# Side-chain swaps in a minibinder against a Rhodovibrio DUF2849 protein

The target is a DUF2849 domain-containing protein from Rhodovibrio. Its binding site combines a helix, neighboring strands and adjoining loops.

Target sequence: MAAKAKGPKAVTANRLSDGVVVYLTPEDVWAETPEQTDWAEDPQAQEALLERAEAFAGTSVVAPYLFAVQPQADGTVKPSHMKEVMRAKGPSVRPDLGKQAELAGAGSTGRSA

Starting minibinder, 89 residues: HNGYIEVPIETAEKIVDIIKQFNKIADKVDDEEEYKRWEAKYASKIKKVLREAGIEVKLDYVKDFLTQYTSVFPVGFIQRKLEILVNNQ

Modelled complex:
């Protein structure tokens, strides 16, 4: 387990439909980037945040969990730990249109590397 | 059905364990190059488990899978995601 560092935490999960990494926002919408994620520093508020996320478990997302973030001077949010930084970048083969097209069949839209 | 590759449940069970091992290490890694080295090592372990079940998969796709699926998921969920991966690489 990562060190139980105090500090700001937000919630990430995987979208149930396609497994994409997503992040809970203040409006209870799940975004694909962490920049606008809802976060809390107080442990009790963090538990409430996770509780909000768990209302979507099994219907919209799978396996929501708290992760450490660092609010930035420009108002955006970034993951604090390298594992979560890498997870937020998305797959390295995402620009590989052939893989996405094969997975979803014809008609999927992707981007070249 | 013919041509569709199924991943045995026991293969998925082994892979869930490898994911858990990797994430314990990854939780302590703060350097991107070090993260990638551990990711490659554990992705290679997953690839080997799949190969033992007769399934070949490109390493880079396994690396992406390993970084994407960080939580403790039900084995059946991982099994299904593995099947999507191996049939569409």
């Amino acid at each position: 387990m990562a060190a139980k560092a105090k500090g700001p935490k937000a919630v990430t999960a995987n979208r149930l439909s396609d497994g994409v990494v997503v992040y809970l926002t203040p409006e209870d919408v799940w975004a694909e980037t962490p920049e606008q994620t809802d976060w809390a520093e107080d442990p009790q508020a963090q538990e409430a945040l996770l509780e909000r996320a768990e209302a979507f478990a099994g219907t919209s997302v799978v396996a929501p969990y708290l992760f450490a973030v660092q609010p930035q001077a420009d108002g955006t949010v970034k993951p604090s730990h390298m594992k979560e930084v890498m997870r937020a970048k998305g797959p390295s083969v995402r620009p590989d249109l052939g893989k996405q097209a094969e997975l979803a069949g014809a008609g999927s839209t992707g981007r070249s590397a | 059905h013919n041509g569709y590759i199924e991943v045995p449940i026991e293969t998925a069970e082994k892979i869930v364990d490898i994911i858990k091992q990797f994430n314990k290490i990854a939780d302590k890694v703060d350097d991107e190059e070090e993260y990638k080295r551990w990711e490659a090592k554990y992705a290679s372990k997953i690839k080997k488990v799949l190969r033992e079940a007769g399934i070949e998969v490109k390493l880079d796709y396994v690396k992406d899978f390993l970084t994407q699926y960080t939580s403790v998921f039900p084995v059946g969920f991982i099994q299904r995601k593995l099947e999507i991966l191996v049939n569409n690489q």

Nothing here has been tested at the bench: all structures and effects on binding are computed.

Initially, binder helices 1 and 2 meet the target helix carrying M82, K83, M86, R87 and K89. Helix 3 reaches from target P91, S92 and V93 to target N14 and G19, while the following loop and helix 4 cover target V62, A63 and Y65. Each mutant is made from, and compared with, the working design, meaning the best so far. Residues belong to the binder unless labeled as the target's.

## 1. A26G

The modeled complex suggests that A26G loosens binding relative to the starting design. In helix 1, alanine rests against target K83, which glycine only grazes. E32 and K36 also lose their packing against target M86. The missing methyl group and glycine's poor helix propensity may both contribute.

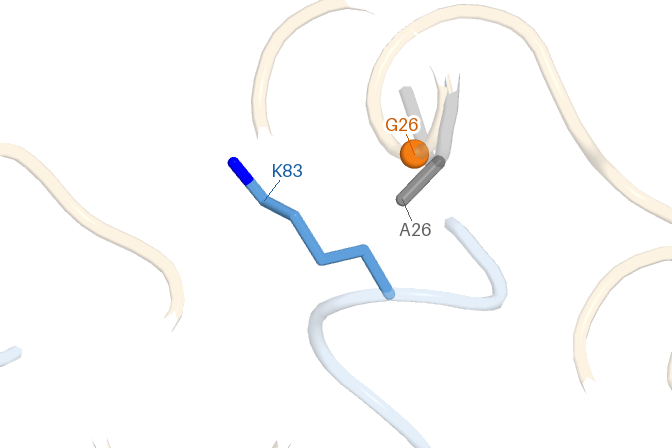
A26G near target K83, with the old side chain in gray, the new in orange and target residues in blue. Each close-up shows one of several predicted models, with close polar atoms joined by dashes; only those that persist from model to model count as bonds in the text.

## 2. S71G

S71G has no predicted effect on binding and is not kept. This loop position gives up its contact with target Y65, and T70 loses hydrogen bonds to target Y65 and R87. New contacts from helix 4 to target L16 and S17 may compensate.

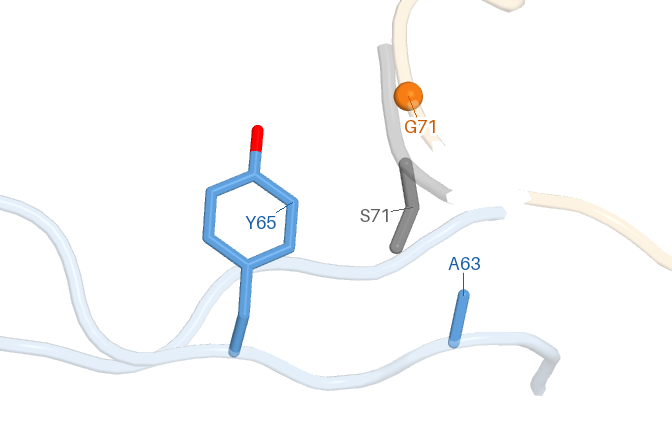
S71G with target A63 and Y65.

## 3. S71Y

When S71Y is introduced, predicted binding holds steady. Tyrosine keeps serine's contact with target Y65, reaches target M1 and hydrogen-bonds to target K83. However, N23 loses its own bond to that lysine, so the larger side chain may simply trade contacts. Serine stays.

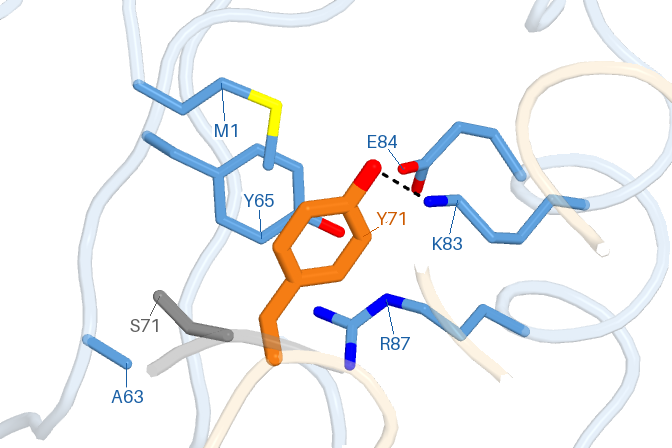
S71Y with target M1, A63, Y65, K83, E84 and R87.

## 4. D27H

The D27H mutant is predicted to be a far worse binder than the working design. D27 in helix 1 forms a salt bridge with target K83, whereas histidine finds no lasting partner and the binder shifts on the target. A mostly neutral ring probably cannot replace the carboxylate's attraction to lysine.

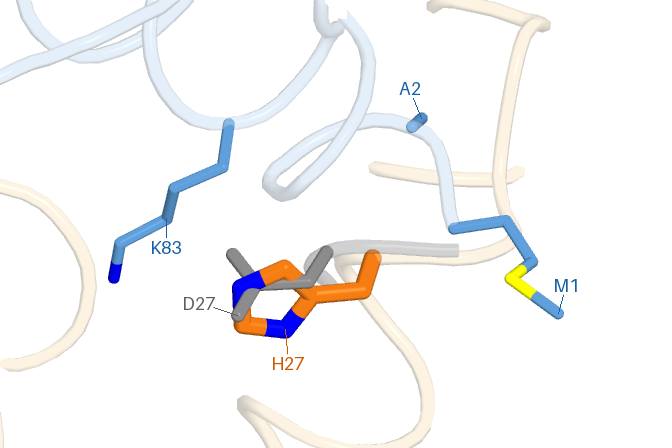
D27H with target M1, A2 and K83.

## 5. I84D

I84D produces tighter predicted binding and enters the working design. Neither side chain at this helix 4 position touches the target consistently, so direct contacts do not explain the gain. Nearby, F77 picks up target L16 and K81 bonds to the backbone of target S17, while T70 loses its hydrogen bonds. Similar changes accompany the neutral S71G, leaving the cause uncertain.

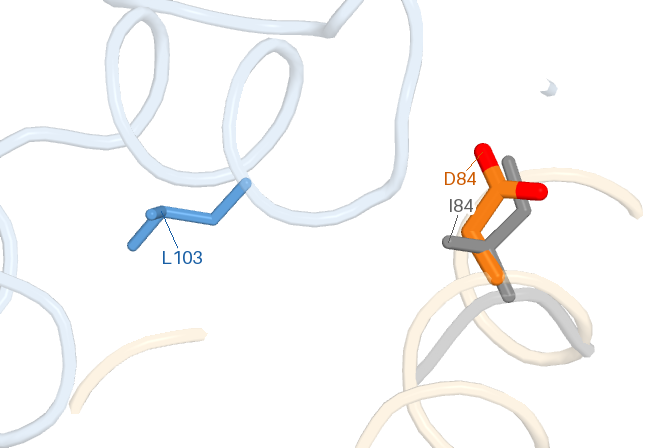
I84D with target L103.

## 6. S71D

Modeling suggests that S71D greatly loosens binding. Serine now only brushes target Y65, and aspartate makes no stable contact. The recently gained contacts with target L16 and S17 disappear, as does E32 packing against target M82. Since glycine and tyrosine are tolerated in the starting design, an unpaired charge may be what unsettles this loop.

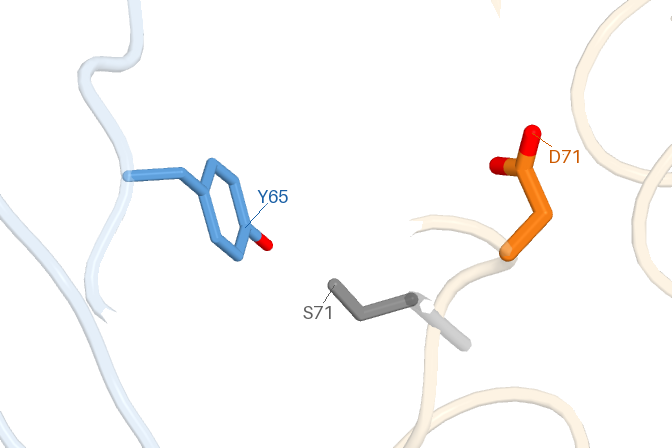
S71D with target Y65.

## 7. Y69M

Y69M is computed to be neutral for binding and is set aside. In helix 3, tyrosine lies against target G19, while methionine only skims target N14 and G19. Q68 loses its bond to the target G19 backbone, but T70 regains bonds to target Y65 and R87, possibly balancing the loss.

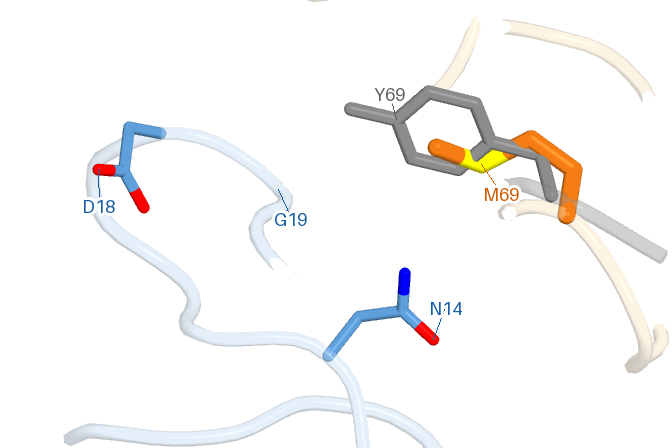
Y69M with target N14, D18 and G19.

## 8. N23W

With N23W in the working design, predicted binding declines sharply. A hydrogen bond from helix 1 to target K83 gives way to packing against target K83 and R87. These charged side chains appear better served by a small polar partner than by a bulky ring, even one that reaches more of the target.

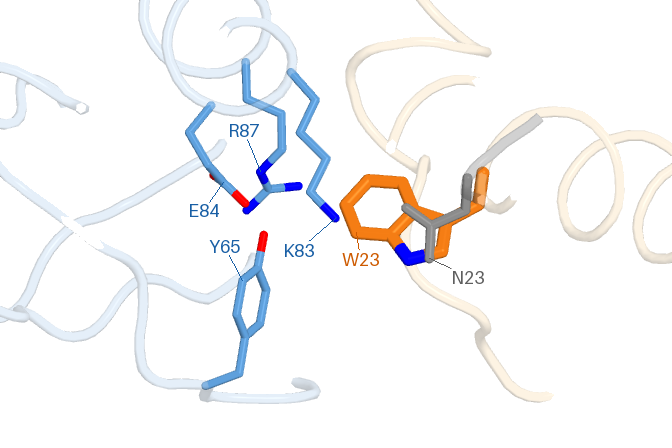
N23W with target Y65, K83, E84 and R87.

## 9. D30N

The D30N mutant is expected to bind about as well as the working design. The loop aspartate hardly reaches target M82, while asparagine hydrogen-bonds to its backbone and to target H81. Such bonds may merely replace bonds to water. D30 is retained.

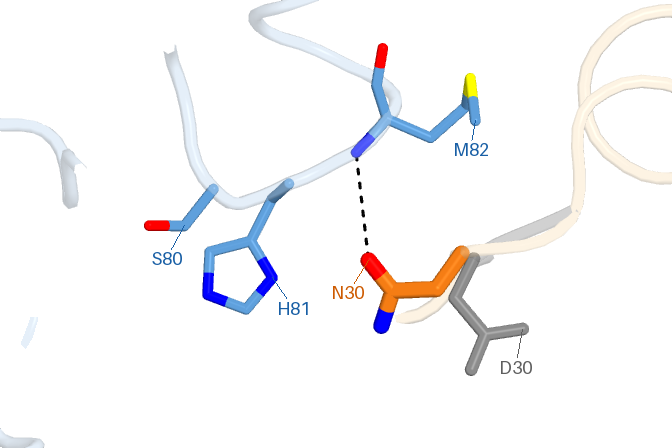
D30N with target S80, H81 and M82.

## 10. D30W

D30W yields weaker modeled binding. Tryptophan exchanges a faint contact with target M82 for packing against target H81, with other contacts unchanged. The contacts do not explain the decline, although the tolerance of asparagine suggests a preference for small polar residues.

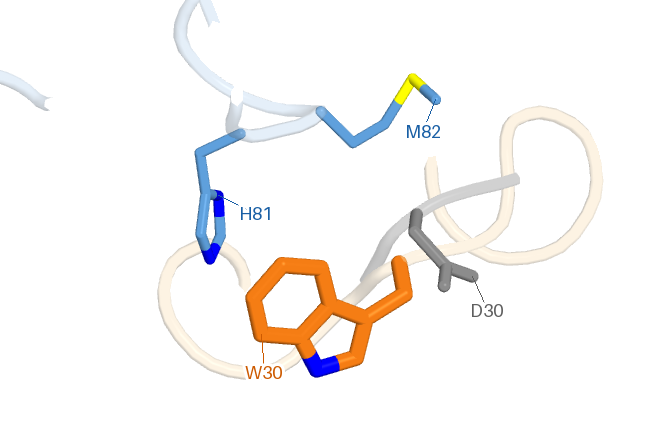
D30W with target H81 and M82.

## 11. Y69S

The modeled complex indicates that Y69S loosens binding. Serine loses tyrosine's packing against target G19 and only grazes target R87. The binder shifts, and Q68 and K81 lose their bonds to the target backbone. Unlike methionine, serine may be too short to stand in for the ring.

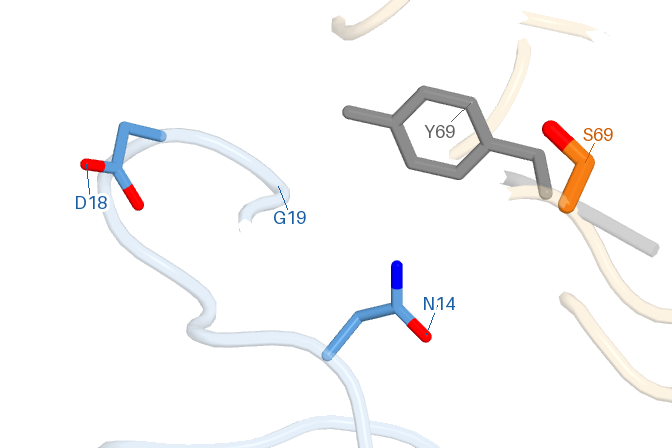
Y69S with target N14, D18 and G19.

## 12. Y69I

Y69I is predicted to be strongly unfavorable. Packing against target G19 gives way to glancing contacts with target N14, K83 and R87, and the salt bridge from D27 to target K83 breaks. Since flexible methionine is tolerated, isoleucine's branching near the backbone may be the problem.

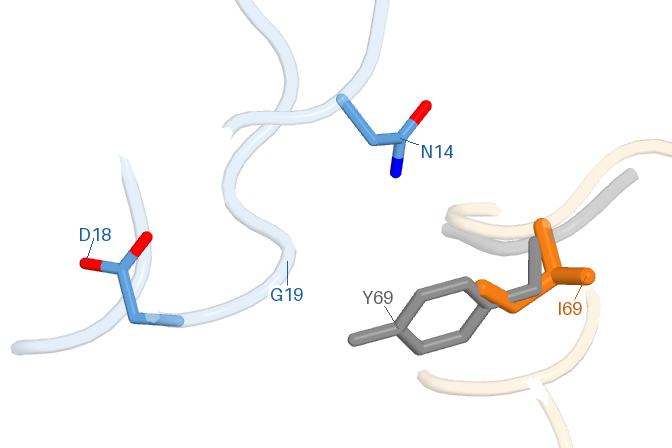
Y69I with target N14, D18 and G19.

## 13. E32K

When E32K is introduced, computed binding stays about level. This helix 2 swap replaces a salt bridge to target K89 with neighboring positive charges, and keeps contact with target M82 but not target M86. The bridge seems to contribute little, perhaps because water screens it. The swap is not kept.

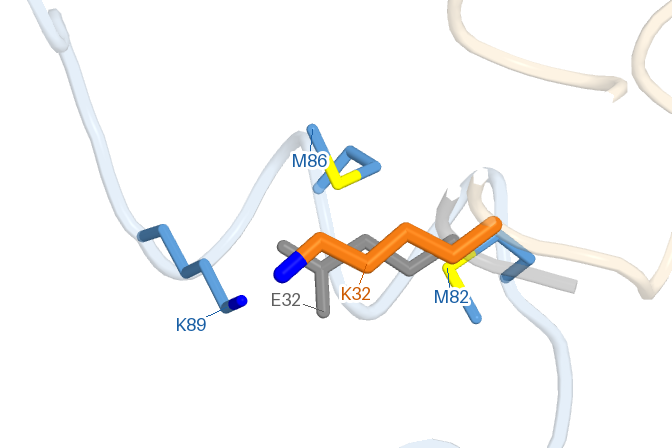
E32K with target M82, M86 and K89.

## 14. F73M

The F73M mutant is a better predicted binder and becomes the working design, with I84D retained. The loop phenylalanine lies against target N14, V62 and A63, yet methionine has no persistent contact. Instead, Y69 gains packing against target N14, T70 meets target R87, and S71 hydrogen-bonds to target K83. Removing the rigid ring may let these neighbors settle more favorably.

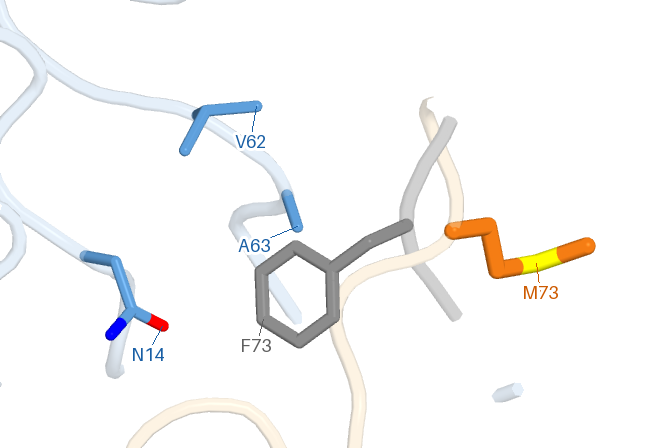
F73M with target N14, V62 and A63.

## 15. D60F

D60F leads to weaker predicted binding. Aspartate in helix 3 touches target V93, but phenylalanine does not hold that contact despite being hydrophobic. D64 loses its bond to the target V93 backbone and N23 its bond to target K83, suggesting a disturbance that spreads across the interface.

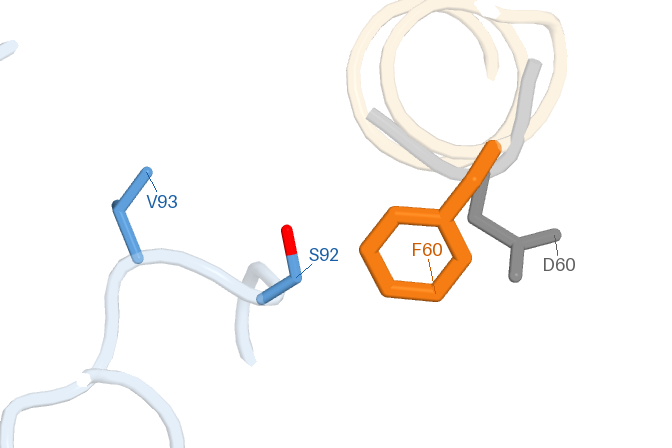
D60F with target S92 and V93.

## 16. K81M

The model suggests that K81M leaves binding essentially unchanged, and lysine stays. The bond from helix 4 to the target S17 backbone is lost, and methionine only brushes target D18 and G19. A new bond from R80 to the target L16 backbone may substitute.

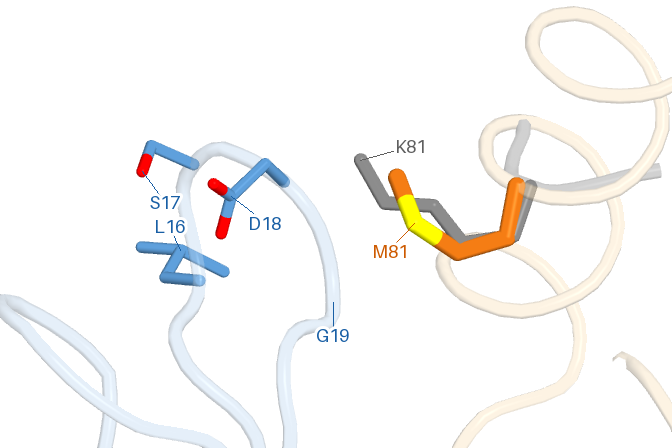
K81M with target L16, S17, D18 and G19.

## 17. E32Q

E32Q has no appreciable effect on predicted binding and is not adopted. Glutamine preserves packing against target M82 and M86 and turns the salt bridge with target K89 into a hydrogen bond. As with E32K, the negative charge appears dispensable.

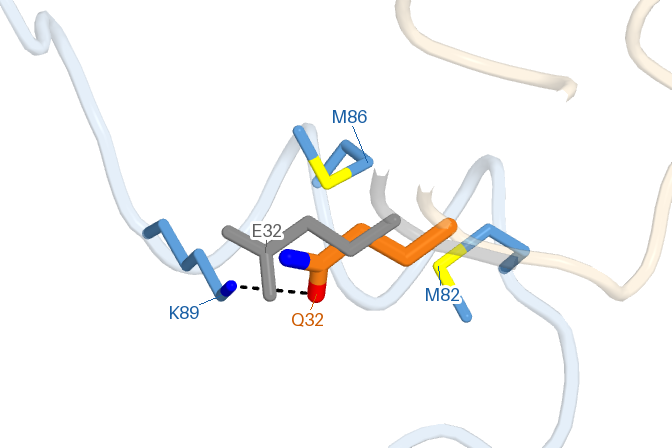
E32Q with target M82, M86 and K89.

## 18. S71M

When S71M is placed in the working design, predicted binding declines. Methionine still meets target Y65 but lacks the hydroxyl that now bonds to target K83, and T70 and V72 lose contacts too. That bond is absent from the starting design, which may explain why glycine is tolerated there.

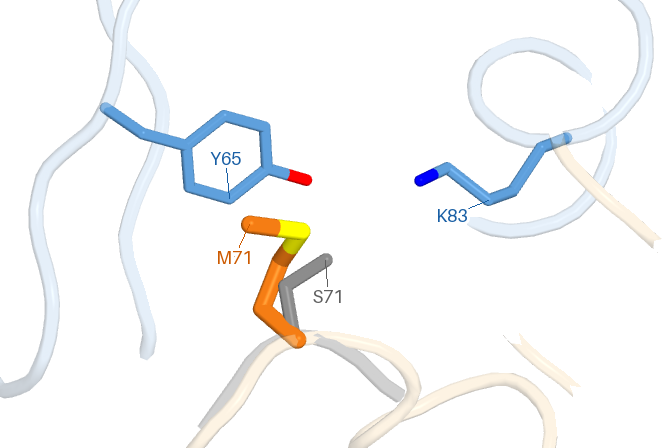
S71M with target Y65 and K83.

## 19. F77V

The F77V mutant is expected to bind far less well than the working design. From helix 4, phenylalanine spans target L16 and V62, whereas valine holds neither. Valine is probably too short for this hydrophobic patch, and new M73 contacts with target N14 and V62 do not make up the loss.

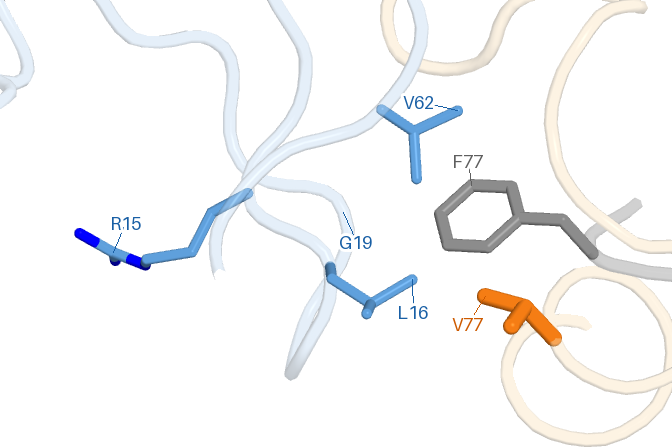
F77V with target R15, L16, G19 and V62.

## The final design and the target's preferences

The best design carries I84D and F73M. It is predicted to bind better than the start, and its interface is modeled with confidence.

Final sequence: HNGYIEVPIETAEKIVDIIKQFNKIADKVDDEEEYKRWEAKYASKIKKVLREAGIEVKLDYVKDFLTQYTSVMPVGFIQRKLEDLVNNQ

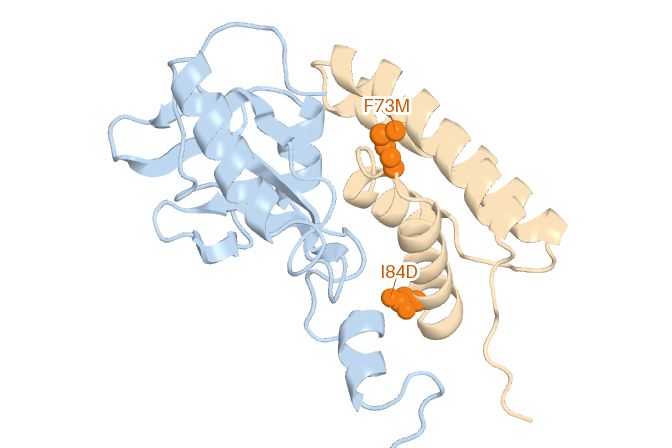
The whole final complex, with the target in pale blue, the binder in pale orange and the I84D and F73M side chains as orange spheres.

The predictions favor a compact set of partners around target K83: a carboxylate at binder position 27, a small hydrogen-bonding residue at 23, alanine over glycine at 26 and, in the final loop arrangement, serine at 71. They also favor a large hydrophobic side chain at 77 to reach target L16 and V62, and tyrosine or flexible methionine at 69 near target G19. Y35 and T67 against the target helix, D64 at target S92 and V93, and Q68 at target N14, G19 and R87 also carry the modeled interface, although no swap tests them.

Aspartate at 84 and methionine at 73 are favored without steady target contact, presumably acting indirectly. The charges at 32 and 81 appear optional. The predictions most strongly disfavor histidine at 27, tryptophan at 23, isoleucine at 69, aspartate at 71 and valine at 77. They also weigh against large aromatics at 30 or 60, serine at 69 and methionine at 71.